A protein surface that mixes arginines and lysines with histidines and aliphatic side chains asks a binder to reconcile charge pairing, hydrogen bonding and nonpolar packing within one fold. Such a site, spread over helices, strands and loops, was presented by an HNH nuclease domain-containing protein from a marine sediment metagenome. All structures and effects described here came from computation, and none was measured experimentally.

Target sequence: MLSLNSLSLDYMWENVSRGDPDECWEWLGERHKSGHGRLKAVNHAGKEIYLSAHRVIWGLVNGREGIKRKTLHHECENPPCCNLRHLQPMTKAAHVDLHRPKEGDNE

Starting minibinder sequence: QELSEEEREEFRRLRRRVRRFYHALLRELREDRRERGGEGDEEEEEDQRNLEKYLEDYYRDVLREAKRENSLELLREALEDLRILYKIFVV

Structure prediction before any mutation:
Amino acid sequence: MLSLNSLSLDYMWENVSRGDPDECWEWLGERHKSGHGRLKAVNHAGKEIYLSAHRVIWGLVNGREGIKRKTLHHECENPPCCNLRHLQPMTKAAHVDLHRPKEGDNE
Amino acid sequence: QELSEEEREEFRRLRRRVRRFYHALLRELREDRRERGGEGDEEEEEDQRNLEKYLEDYYRDVLREAKRENSLELLREALEDLRILYKIFVV
């Protein structure tokens, strides 16, 4: 079980199957029902805290400013992918619009 | 236990920091969930709601206990937990 104060990019990459830069890099741990990577960590008081794996990796590499209050969309459409080249921050409104039926759509 | 004048000043300083980190962290978590919520991952939303509930209960309980025991150490421990969570979720 990961201690929250030991969270690091090295730990995260140990849990990702990384290959060529253009390939999906799959999270090897738990997954949410949606397929997104789920990370369990424990804080100092013994509370289990669950984090989104691809969001944690993004934050460790790029900082969180670009993804605060934003969805981190998988352009590869492979939810467990943690290759940052395949991820795009977008607002809730833009993400909802992306998934709307496109035929006959004039919005 | 009775606190010296210096320890009382430190207690008040630590309590203010705990309070500030708690409020900032809880605000950011709530706004993040509101802005991203409803986009299809009910388990992720539940995980975040559970964290928010934990923080509300923890903050109330730790401040009450620290005051009851005049415990600088409880405030220091709480501050460390909140600082780490703030770094992960806010910074």
């Amino acid at each position: 079980m990961l201690s929250l104060n030991s969270l690091s990019l090295d730990y995260m990459w140990e849990n990702v199957s990384r290959g060529d830069p253009d390939e999906c890099w799959e999270w090897l741990g738990e997954r949410h029902k949606s397929g997104h990577g789920r990370l369990k960590a424990v804080n100092h008081a013994g509370k289990e805290i669950y984090l989104s794996a691809h969001r944690v990796i993004w934050g460790l590499v790029n900082g969180r400013e670009g993804i605060k209050r934003k969805t981190l969309h998988h352009e590869c459409e492979n939810p467990p992918c943690c290759n940052l080249r395949h991820l795009q921050p977008m607002t809730k409104a833009a993400h909802v619009d992306l998934h709307r039926p496109k035929e006959g759509d004039n919005e | 236990q009775e606190l010296s004048e210096e320890e009382r000043e430190e207690f008040r300083r630590l309590r203010r920091r705990v309070r500030r980190f708690y409020h900032a962290l809880l605000r950011e978590l709530r706004e993040d969930r509101r802005e991203r919520g409803g986009e299809g991952d009910e388990e992720e939303e539940e995980d975040q709601r559970n964290l928010e509930k934990y923080l509300e209960d923890y903050y109330r309980d730790v401040l009450r206990e620290a005051k009851r025991e005049n415990s600088l150490e409880l405030l220091r421990e709480a501050l460390e937990d909140l600082r780490i969570l703030y770094k992960i979720f806010v910074v």

The binder's first helix lay against target Arg69, its second against the region around His32, Arg38 and Ile49, and its third against His44 and several leucines. Each trial was compared with the baseline, the best design up to that point.

The first trial, E77G, reduced predicted binding. Glu77, in the binder's third helix, had rested against target His44, which glycine scarcely reached. Losing that packing was a plausible cause, as was glycine's poor helix propensity.

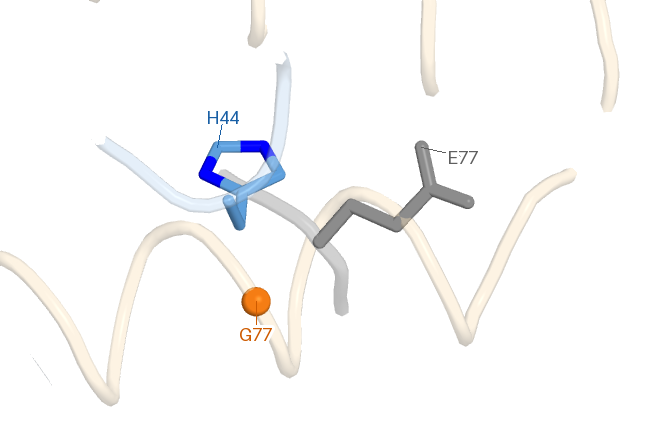
E77G beside target His44, with the old side chain in gray, the new one in orange and target residues in blue. Dashes in these pictures mark polar contacts in a single prediction; a bond that most other predictions lack is treated as absent in the text.

With D32Y+E39M the modelled interface improved, and both substitutions entered the baseline. In the first helix, Asp32 had hydrogen-bonded to the backbone of target Arg69, whereas tyrosine lay against Arg55, Arg69 and Lys70. In the following loop, Glu39 had only grazed target Thr71, Lys92 and His95, and methionine packed against them. Basic side chains have long hydrocarbon stems that can accept such packing, although this trial could not apportion the credit.

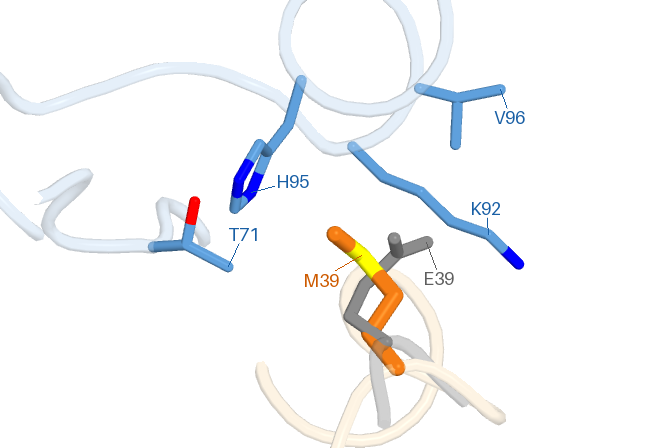
E39M with target Thr71, Lys92, His95 and Val96.

I88R was strongly disfavored by the calculation. Ile88, in the third helix, had nestled against target Leu7, Val56 and Leu60, and the arginine variant yielded no reliable binding geometry. This nonpolar patch probably could not compensate for desolvating a charged group.

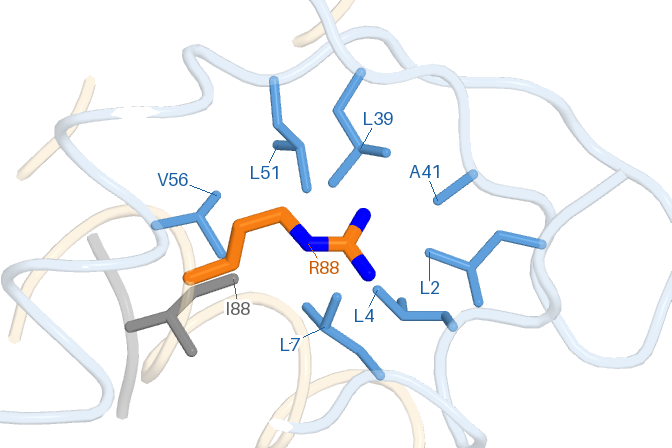
I88R laid onto the earlier pose, with target residues including Leu4, Leu7, Leu51 and Val56.

R36F improved predicted binding and was carried forward. Arg36, in the first helix, had by then only marginal contact with target His36, Thr71 and Lys92. Phenylalanine packed against Arg69, Lys70, Thr71, Thr91 and Lys92. The gain plausibly came from covering this surface while withdrawing a positive charge from basic surroundings.

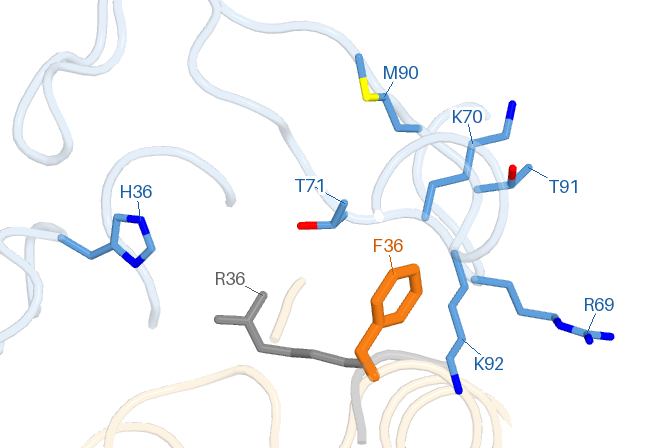
R36F among target Arg69, Lys70, Thr71, Thr91 and Lys92.

Under E43F the modelled interface deteriorated sharply. Glu43, in the second helix, had formed a hydrogen bond with target His32 and a salt bridge with Arg38, despite the nearby like charge of Glu30. Phenylalanine instead touched His32, His36 and Ser52, and the binder shifted. A bulky ring without hydrogen-bonding groups appeared ill suited to this polar patch.

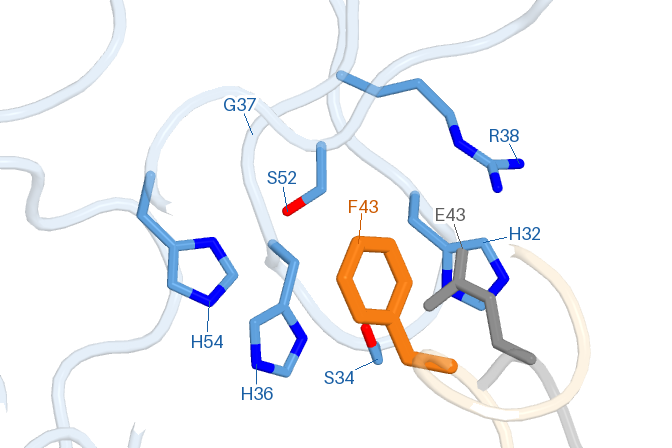
E43F near target His32, His36, Arg38 and Ser52, with the old binder laid onto the new pose.

D47T was computed to be unfavorable. Asp47, one helical turn further on, had paired with target Arg38, hydrogen-bonded to His32 and packed against Tyr50. Threonine merely brushed Tyr50 and Ser52, and the pose moved, suggesting that the carboxylate had helped to position the helix.

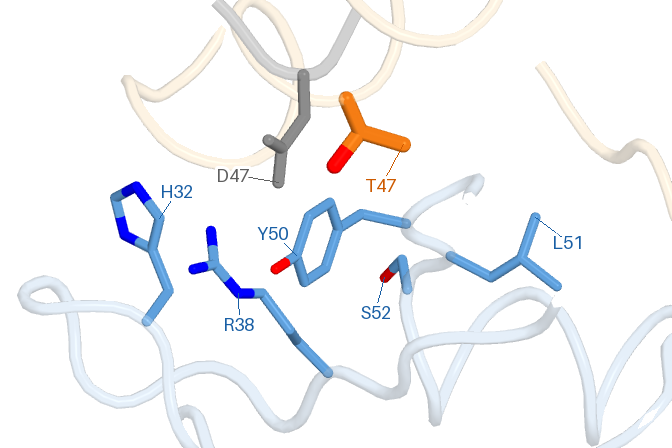
D47T with target His32, Arg38, Tyr50 and Ser52.

The calculation favored V91Q, which joined the baseline. The backbone of the binder's terminal residue had hydrogen-bonded to target Arg55, and with glutamine it bonded to the backbone of Arg64. Elsewhere, binder Tyr32 gained packing and a hydrogen bond with target Thr71, and binder Tyr58 a hydrogen bond with His44. The glutamine side chain itself offered no clear explanation.

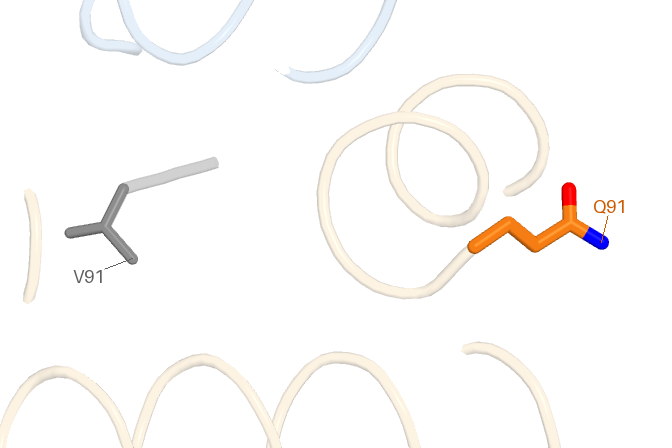
V91Q with the old binder laid onto the new pose and no target residue close enough to be drawn.

E31Y+Q91L greatly reduced predicted binding. In the first helix, tyrosine packed against target Arg69, which Glu31 had hardly touched, while the terminal leucine replaced the backbone hydrogen bond to Arg64 with packing. Binder Glu28 switched its salt bridge from Arg64 to Arg69, and Tyr32 lost its packing on Thr71. Neither substitution could be blamed individually.

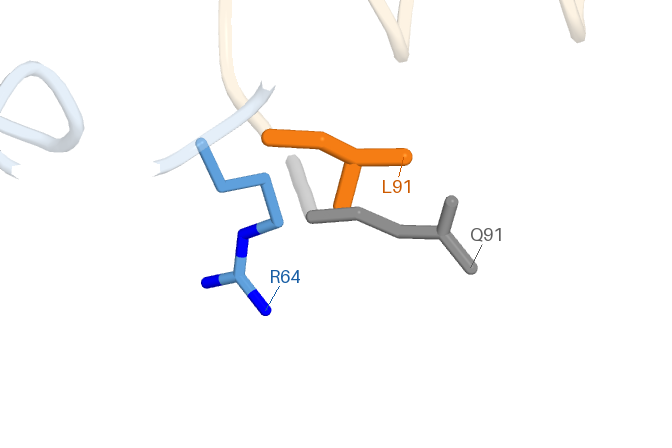
Q91L beside target Arg64, with the old binder laid onto the new pose.

The reversion Y32D was computed to be highly unfavorable. Tyr32 had packed against target Arg55 and Thr71 and hydrogen-bonded to the latter. Aspartate found a salt bridge with Lys92, but the binder shifted and Phe36 lost contact with target Lys70. This isolated the value of the tyrosine, whose ring and hydroxyl apparently served better here than a complementary charge.

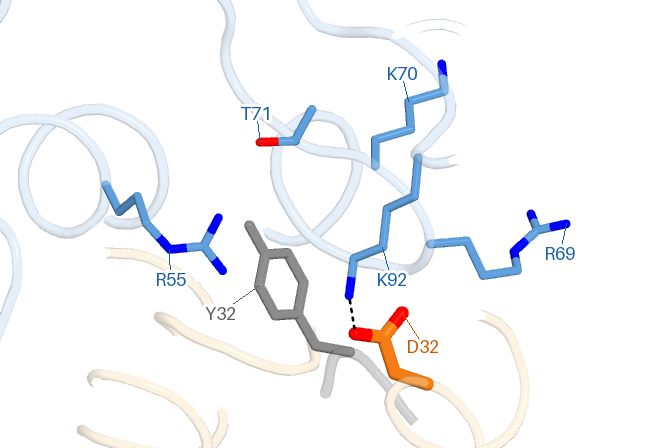
Y32D among target Arg55, Arg69, Lys70, Thr71 and Lys92.

Predicted binding was also reduced by Y32D+E43F. This time Asp32 exchanged the tyrosine's contacts for salt bridges with target Arg64 and Arg69, while Phe43 gave up the glutamate's polar bonds to lie against His32, His36 and Ser52. The loss was smaller than with Y32D alone, so the effects were not simply additive, perhaps because the aspartate had found different partners.

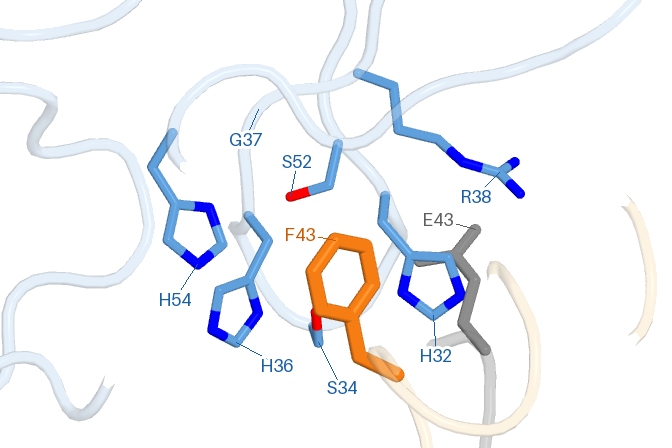
E43F near target His32, His36, Arg38 and Ser52, with the old binder laid onto the new pose.

E5R left predicted binding essentially unchanged and was not retained. Neither glutamate nor arginine at this early position in the first helix made a persistent target contact, which probably explained why the charge reversal was tolerated.

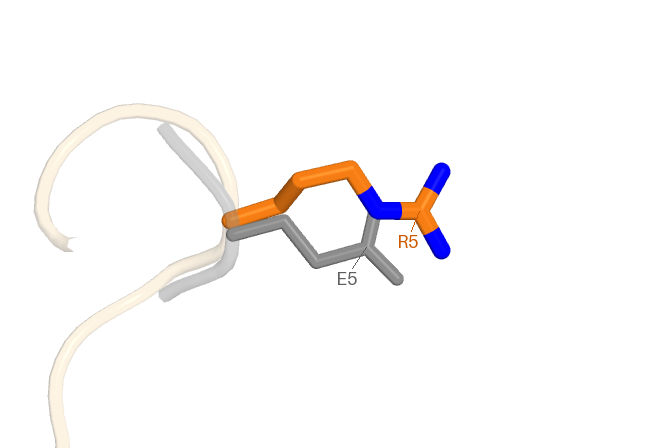
E5R, with no target residue close enough to be drawn.

With E43F+F89Y the modelled interface deteriorated severely. Phe43 again traded polar bonds for contact with target His32, His36 and Ser52. In the third helix, Phe89 had packed against target Leu51, and tyrosine reached Arg55 as well. The pose shifted, and binder Tyr32 lost both its packing on Arg55 and its hydrogen bond to Thr71.

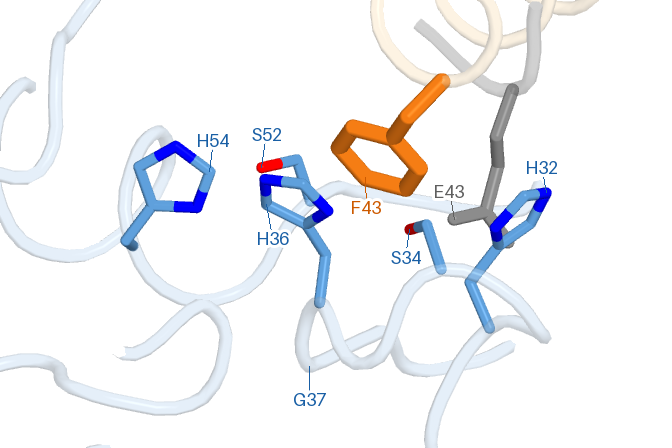
E43F near target His32, His36 and Ser52, with the old binder laid onto the new pose.

E43F alone, now on the baseline containing Gln91, was disfavored by the calculation. The ring packed against target His32, Arg38 and Ser52, and its backbone hydrogen-bonded to His32, but the glutamate's side-chain bonds were gone. The penalty was milder than for E43F+F89Y, suggesting that Tyr89 had added a cost in that combination.

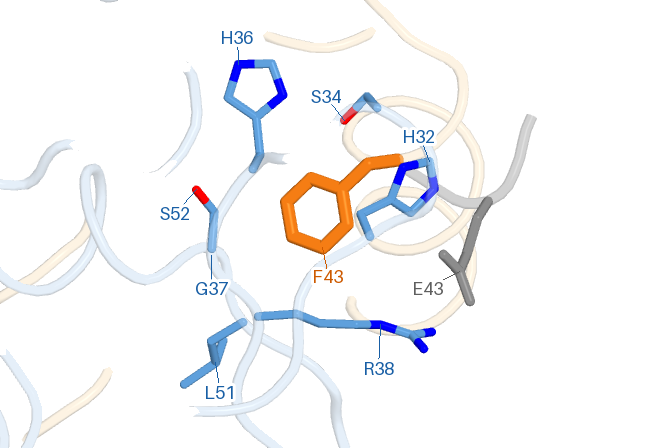
E43F with target His32, His36, Arg38 and Ser52.

E43D made no appreciable difference to predicted binding, and glutamate was kept. The shorter aspartate lost the salt bridge with target Arg38 but packed against His32 and Lys33 and hydrogen-bonded to the Lys33 backbone. That particular salt bridge thus seemed dispensable when a small polar side chain could find another partner.

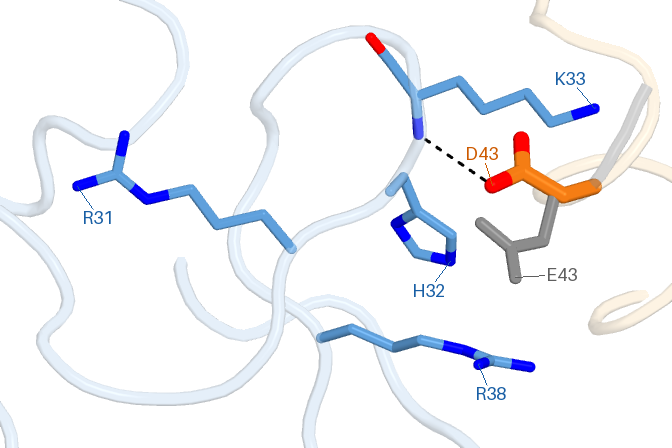
E43D with target Arg31, His32, Lys33 and Arg38.

E77V was computed to be neutral and was not adopted. Glu77 had by now both hydrogen-bonded to and packed against target His44, and valine kept only the packing. Together with the glycine result, this suggested that having a side chain against the histidine mattered more than its charge.

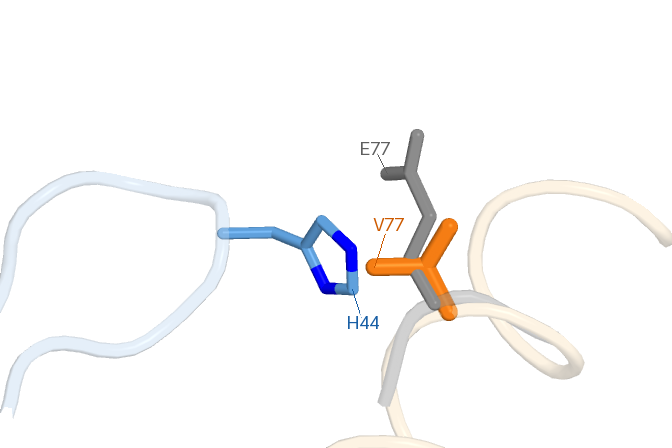
E77V beside target His44.

The modelled interface was about as good with R34E, and the baseline stood. Neither arginine nor glutamate at this position in the first helix held a steady contact with the target, so the added negative charge had no evident partner.

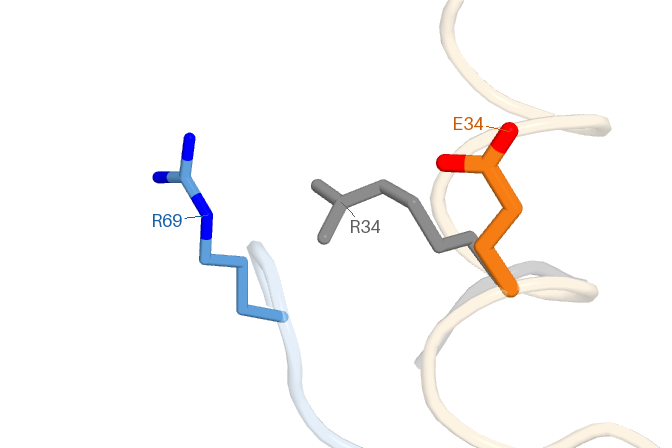
R34E with target Arg69.

The best design overall therefore carried D32Y+R36F+E39M+V91Q. Its predicted binding was greatly improved over the start, and its interface was modelled with confidence.

Final minibinder sequence: QELSEEEREEFRRLRRRVRRFYHALLRELREYRREFGGMGDEEEEEDQRNLEKYLEDYYRDVLREAKRENSLELLREALEDLRILYKIFVQ

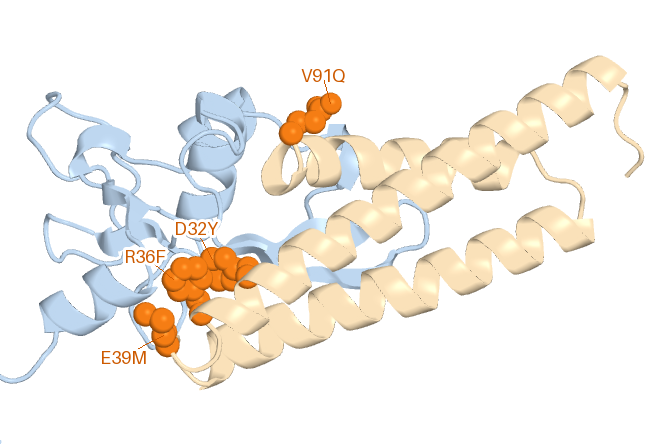
The whole final complex, with the target in pale blue, the binder in pale orange and side chains differing from the start as orange spheres.

The predictions favored aromatic packing against the target's basic surface, with binder Tyr32 on Arg55 and Thr71 and Phe36 against Arg69, Lys70, Thr91 and Lys92. Met39, never tested alone, lay against His95, while Glu28 and Glu35 supplied flanking salt bridges. The polar patch around target His32 and Arg38 was best served by carboxylates, either glutamate or aspartate at binder position 43 and aspartate at 47. Position 77 needed a side chain able to touch target His44, and glutamine was preferred at 91 for reasons that remained unclear. The target's aliphatic patch was met by nonpolar Ile84, Leu85, Ile88 and Phe89. The calculations argued against arginine at 36 or 88, aspartate at 32, phenylalanine at 43, threonine at 47 and glycine at 77, and showed no benefit from reversing charges at positions that lacked a steady target contact.